Reading the interface of a minibinder against a tRNA-binding domain

The starting design is a 74-residue minibinder set against the tRNA-binding domain of the phenylalanine--tRNA ligase beta subunit from Prochlorococcus marinus. All structures and binding effects here are computed, and only experiments could confirm them.

Target sequence: SKNVNGVVLGKVLSVLKHDGSDKLSICQVDIGTSKNLQIICGARNIKPNVYVYVATVGAKLNAVDLTIKRSEIRGVMSEGMICSLQELGLEDSSEGIEIIDEDLALKHELGTPVS

Starting design: MSKEELEKIIFKEGYLDPKILKDIEKANLSPKEKVEILEYVVEKGHVNFLSEKDKEFFYKLRKKEYEKYKKEQQ

Co-folded model of the target and the binder:
């Protein structure tokens, strides 16, 4: 099925630890729009300046039967999910978010739908 | 069980405690009841707050309990 409205190429601009949790990061993510997204991420391999697959609010991840919602924990909003290959349906399990090879990512504009 | 009671079970101390997933798995609850609790986590968008290991456990648990629930409806 098509997921053109929900999962796009993005770039992680910054990663800060979530107050009160050493496992969560607050990420600012550029998806090619005028306003960056704030996304909370629990993956151990998250780091700044990497290219990633971003499921925006309303995205449907059929492989794991999830619709992405705006969410909040301890006053910090999350506006999406940074995806693993499992969540994209490309593998049965994953060790973390998928960090896209920079040379491949640079062939596309930020915000390009994943196909 | 009320949404407030589910929230307390699921989100101990104001954040998603991964131990809760194991507690749900072990609970003496029907597959239907377990699915309802897991769907509450999905509806709140709190899957985002799990580590990748805990997400994998969550996805497997949810699929397993849904399949059990579906078989009970046959």
């Amino acid at each position: 099925s098509k997921n053109v409205n929900g999962v796009v190429l993005g770039k992680v601009l910054s990663v800060l630890k979530h107050d009160g949790s050493d496992k969560l990061s607050i990420c600012q993510v550029d998806i090619g729009t005028s306003k960056n997204l704030q996304i909370i991420c629990g993956a151990r391999n998250i780091k700044p300046n990497v290219y990633v697959y971003v499921a925006t609010v309303g995205a449907k991840l059929n492989a794991v039967d999830l619709t992405i919602k705006r969410s909040e924990i301890r006053g910090v909003m999350s506006e999406g999910m940074i995806c693993s290959l499992q969540e994209l349906g490309l593998e049965d399990s994953s060790e973390g978010i998928e960090i896209i090879d920079e040379d491949l990512a640079l062939k596309h504009e930020l915000g390009t739908p994943v196909s | 069980m009320s949404k407030e009671e589910l929230e307390k079970i699921i989100f101990k101390e104001g954040y998603l405690d991964p131990k809760i997933l194991k507690d749900i798995e072990k609970a003496n609850l029907s597959p239907k009841e377990k699915v309802e609790i897991l769907e509450y986590v999905v509806e709140k968008g709190h899957v985002n707050f799990l580590s990748e290991k805990d997400k994998e456990f969550f996805y497997k648990l949810r699929k397993k309990e849904y399949e059990k629930y579906k078989k009970e409806q046959q």

The binder sits mainly on its fourth helix and the loop before it. In the loop, N48 rests on target M81, and F49 lies across strand residues including target I40 and I73. Along the helix, E52 pairs with target R44, K55 and Y59 meet target E87, and R62 reaches target D65. Each design is compared with its parent, the best design so far.

What follows from changing E to W at position 13 and E to D at position 56?

Prediction: The design is less likely to bind, by the model. In the parent, E13 only grazes target R74, and E56 skims target Q86, S93 and S94. The variant has no reliable placement, and such light contacts do not explain why.

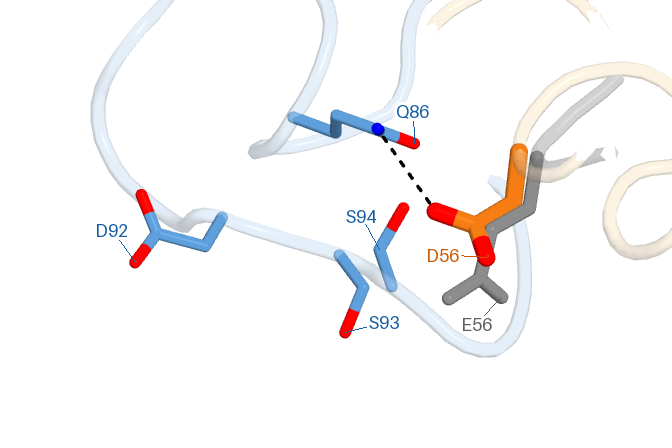
E to D at position 56 near target Q86, S93 and S94, with the old side chain gray, the new one orange and target residues blue. The close-ups each come from a single predicted structure, whose polar contacts are dashed; some don't hold up in repeat predictions, and the text doesn't count them.

What about Y to A at position 59?

Prediction: This mutation is expected to be very damaging. The tyrosine, on the fourth helix, lies against target V64 and E87 and hydrogen bonds to the latter. Alanine has neither ring nor hydroxyl, which probably explains why no convincing complex forms.

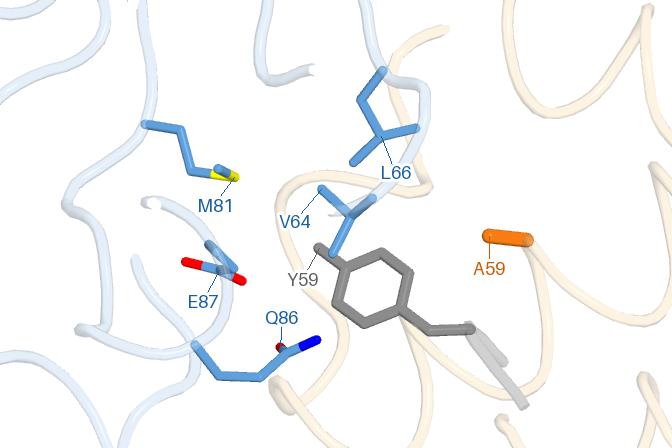
Y to A at position 59, with target V64, L66 and E87.

How does the binder take E to P at position 43 with F to R at position 49?

Prediction: By the model, binding becomes much less likely. E43 hardly reaches target K69, whereas F49 covers a largely nonpolar patch. The variant cannot be placed with confidence. Proline may disturb the third helix, arginine may bring charge too near the target's isoleucines, or both.

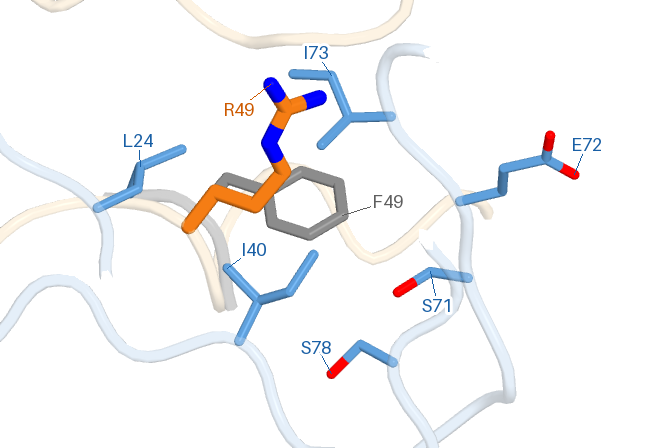
F to R at position 49, laid onto the parent's pose, beside target I40, S71 and I73.

Suppose the mutation is R to W at position 62. What happens?

Prediction: It is computed to be severely damaging. The arginine forms a salt bridge with target D65 and hydrogen bonds to the backbone of target V64 and D65. Bulky, uncharged tryptophan seems poorly suited to this polar edge, and no dependable pose emerges.

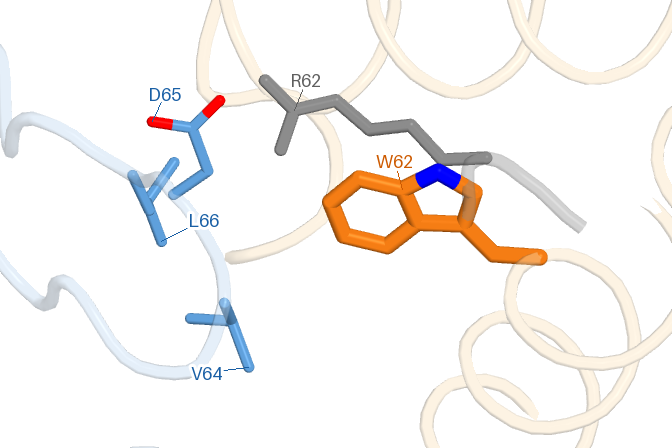
R to W at position 62, facing target V64, D65 and L66.

What do E to P at position 52 and K to R at position 55 do together?

Prediction: The pair is predicted to be highly advantageous, and this design becomes the parent. Position 52 gives up its salt bridge to target R44, and proline nestles against target A43, G96 and I97. R55 keeps the salt bridge to target E87 while reaching target M81 and hydrogen bonding to the backbone of target I82. Binder E56 gains a hydrogen bond to target S93, though R62 loses its salt bridge.

Proline often suits the start of a helix, and arginine offers more hydrogen bond donors than lysine. Either could contribute.

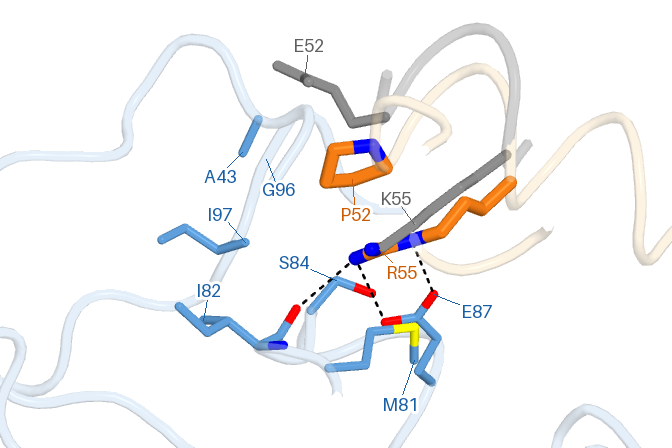
E to P at position 52 and K to R at position 55, among target A43, M81, I82, E87 and I97.

What comes of Y to F at position 15 with K to R at position 44?

Prediction: The model finds the pair tolerated, and the parent stays. F15 spreads from target I73 onto neighbors including L24 and R74, while position 44 still just brushes target S71. A wider footprint need not improve predicted binding.

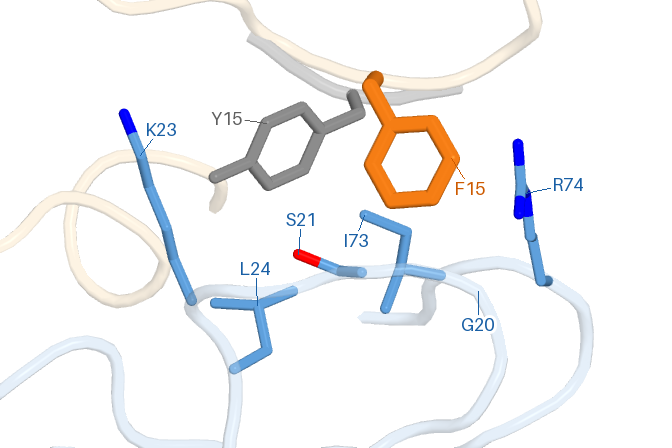
Y to F at position 15, near target L24, I73 and R74.

And K to Q at position 44 with S to H at position 51?

Prediction: This design is about as likely to bind, by the model, and is not kept. Q44 remains peripheral. Where serine hardly meets the target, H51 hydrogen bonds to the backbone of target R44 and E95. However, binder F49 slips off target S71, E72 and S78, perhaps cancelling that gain.

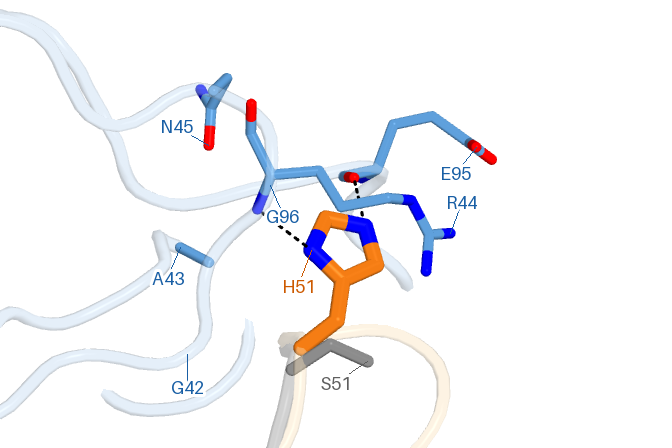
S to H at position 51, beside target A43, R44 and E95.

How does P to K at position 52 fare alongside R to Y at position 55?

Prediction: The modelled effect is very damaging. Lysine puts a long, charged chain where proline fits against target A43 and I97, and tyrosine cannot form a salt bridge with target E87. With no trustworthy pose, either mutation could be responsible.

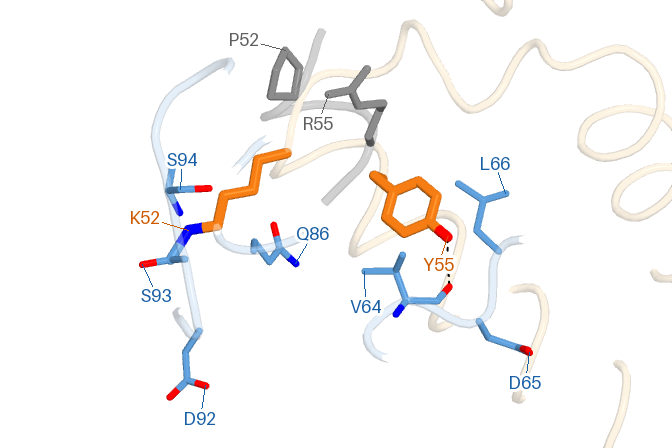
P to K at position 52 and R to Y at position 55, with target V64, L66, Q86 and S93.

What if E goes to L at position 13 and F to M at position 49?

Prediction: The combination is predicted to be tolerated, leaving the parent in place. L13 loses the salt bridge that E13 makes with target R74 in this parent. M49 touches target L24 and I73, a smaller patch than the ring covers, so an aromatic side chain appears dispensable here.

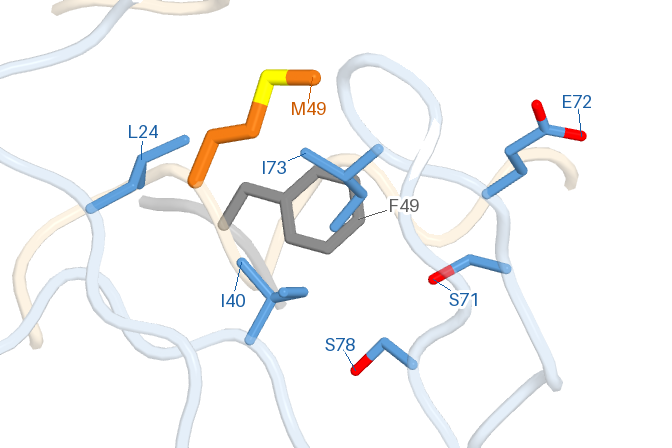
F to M at position 49, near target L24, I40 and I73.

Where does Y to F at position 15 lead when joined by P to F at position 52?

Prediction: The design is far less likely to bind, by the model. F15 adds target L24 and R74, and F52 adds target S84, E87 and E95. Yet binder R55 and E56 lose their hydrogen bonds to target I82 and S93. Since F15 is tolerated in another pairing, the likelier cause is the large ring at 52 shifting the helix.

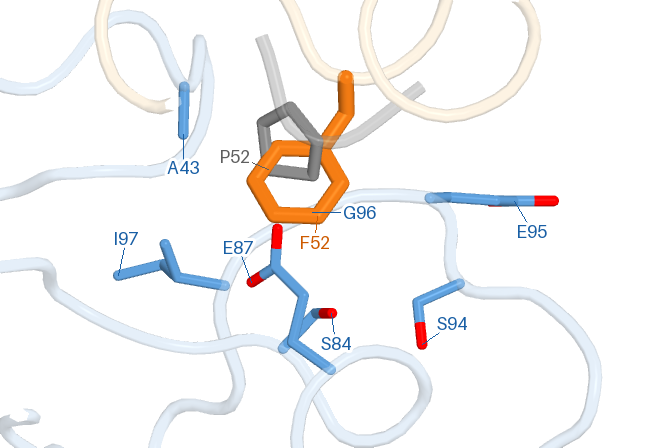
P to F at position 52, among target A43, S84, E87 and I97.

What is the effect of S to H at position 51 with R to L at position 55?

Prediction: These mutations are expected to be strongly damaging. H51 hydrogen bonds to target R44. L55 touches target L66 and E87 but supplies neither the salt bridge nor the backbone hydrogen bond of arginine. H51 appears earlier in a tolerated design, so suspicion falls on the leucine.

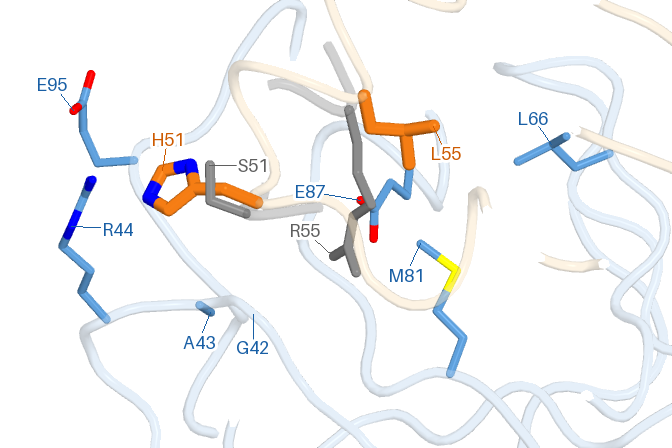
R to L at position 55 and S to H at position 51, with target R44, L66, M81 and E87.

How does this parent respond to N to V at position 48?

Prediction: Binding is much less likely, by the model. The loop asparagine leans on target M81, and with valine the binder finds no well-defined position. A branched side chain might restrict this version of the loop, but the contacts leave the cause open.

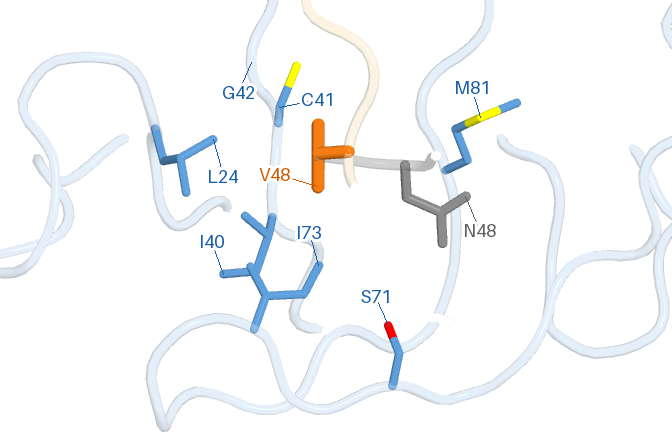
N to V at position 48, near target I40, G42 and M81.

What about Y to K at position 40 together with F to Q at position 49?

Prediction: The pair is computed to be advantageous and is carried forward. Binder position 40 has no lasting target contact before or after. Q49 lies against target L24 and I73 and hydrogen bonds to target R74. Binder N48 gains a backbone hydrogen bond with target G42, while G45 loses its own to target S71. Glutamine may suit a patch where nonpolar and charged groups meet, though neither mutation is tested alone.

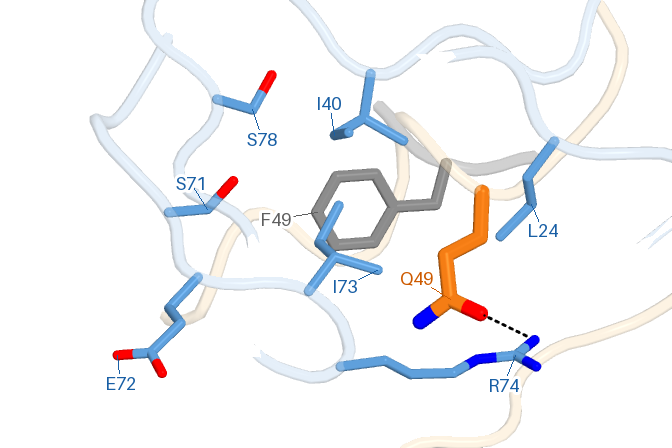
F to Q at position 49, beside target L24, I73 and R74.

What does K to L at position 44 do?

Prediction: It is predicted to be neutral, and the parent is unchanged. Like lysine, arginine and glutamine at this third-helix site, leucine only skirts target S71, probably too lightly for its chemistry to matter.

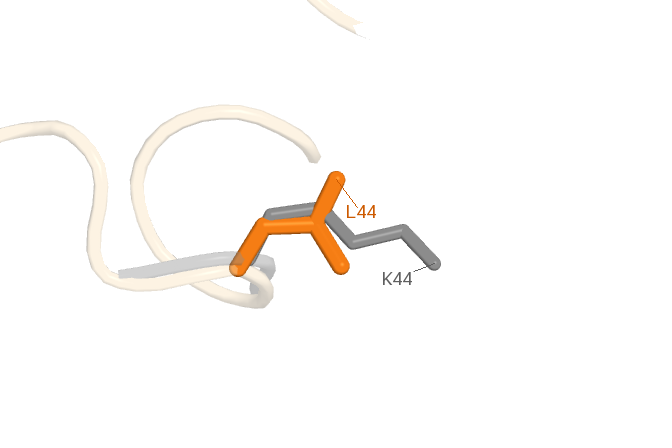
K to L at position 44, with no target residue near enough to draw.

How do Q to M at position 49 and E to K at position 56 compare with the parent?

Prediction: By the model, they are tolerated without a clear gain, so neither is kept. M49 retains target L24 and I73 but drops the hydrogen bond to target R74. K56 still touches target S93, exchanging glutamate's hydrogen bonds for one from its backbone to target Q86. New backbone bonds from binder P52 and K53 may offset the losses, which include R55's bond to target I82.

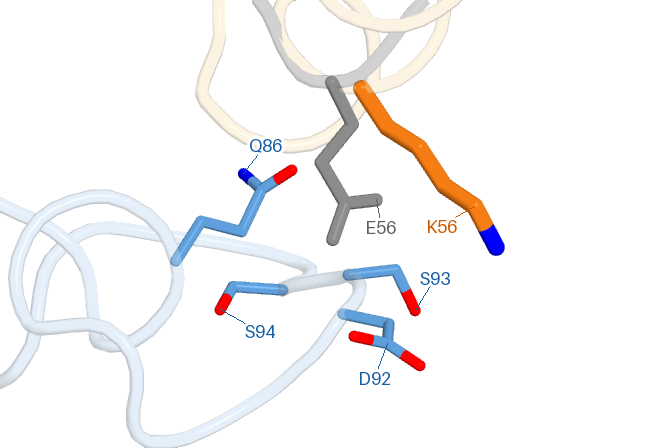
E to K at position 56, facing target Q86, S93 and S94.

What does N to V at position 48 do in the parent carrying K40 and Q49?

Prediction: Here the design is more likely to bind, by the model, and becomes the parent. Valine gives up asparagine's hydrogen bonds to target I40, S78 and G80, but sits against target I40 and M81 and keeps the backbone bond with target G42. Binder G45 regains its bond to target S71.

The same mutation is predicted to be very damaging with Y40 and F49, so context matters. Plausibly, replacing the neighboring ring lets the loop settle with valine on nonpolar surface.

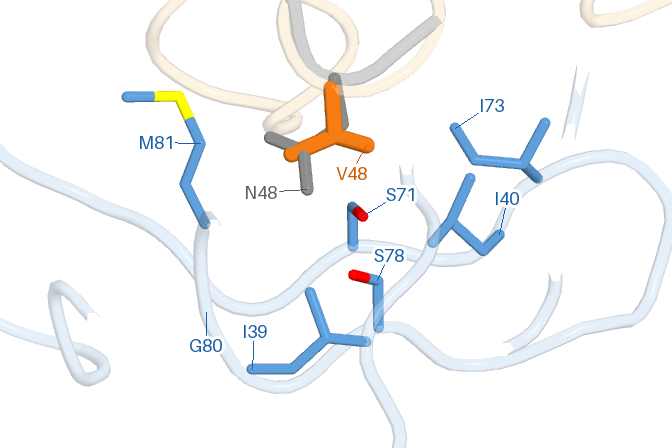
N to V at position 48, among target I40, S78, G80 and M81.

This design is the best overall and, by the model, far more likely to bind than the start. It carries K40, V48, Q49, P52 and R55, and its interface is predicted with confidence.

Final design: MSKEELEKIIFKEGYLDPKILKDIEKANLSPKEKVEILEKVVEKGHVVQLSPKDREFFYKLRKKEYEKYKKEQQ

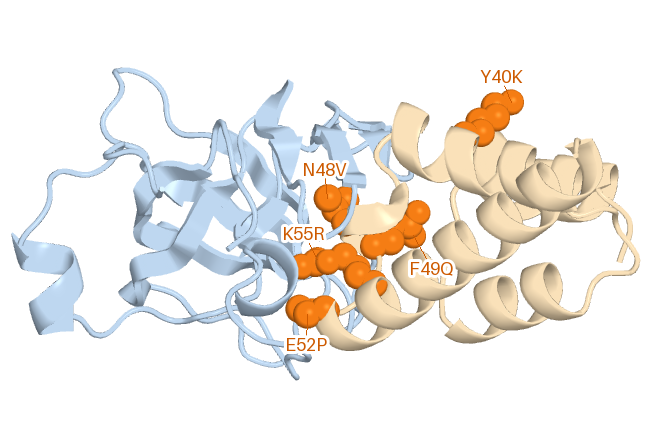
The final complex, with the target pale blue, the binder pale orange and side chains that differ from the start as orange spheres.

Along the binder's fourth helix, the predictions favor a compact proline at 52 against target A43, G96 and I97, together with arginine at 55 to link target E87 and the I82 backbone. They also favor tyrosine at 59 across target V64 and E87, and arginine at 62 beside target D65. In the loop, they favor an uncharged residue at 49 on target I73, with glutamine also reaching target R74. Valine at 48 is favored only in the design with K40 and Q49. Position 44 accepts varied side chains.

The predictions argue against alanine at 59 and tryptophan at 62. Less certainly, because these come in pairs, they disfavor large residues at 52, uncharged ones at 55 and arginine at 49. Extra contact appears to be worth little when it unsettles the helix's hydrogen bonds and salt bridges to the target.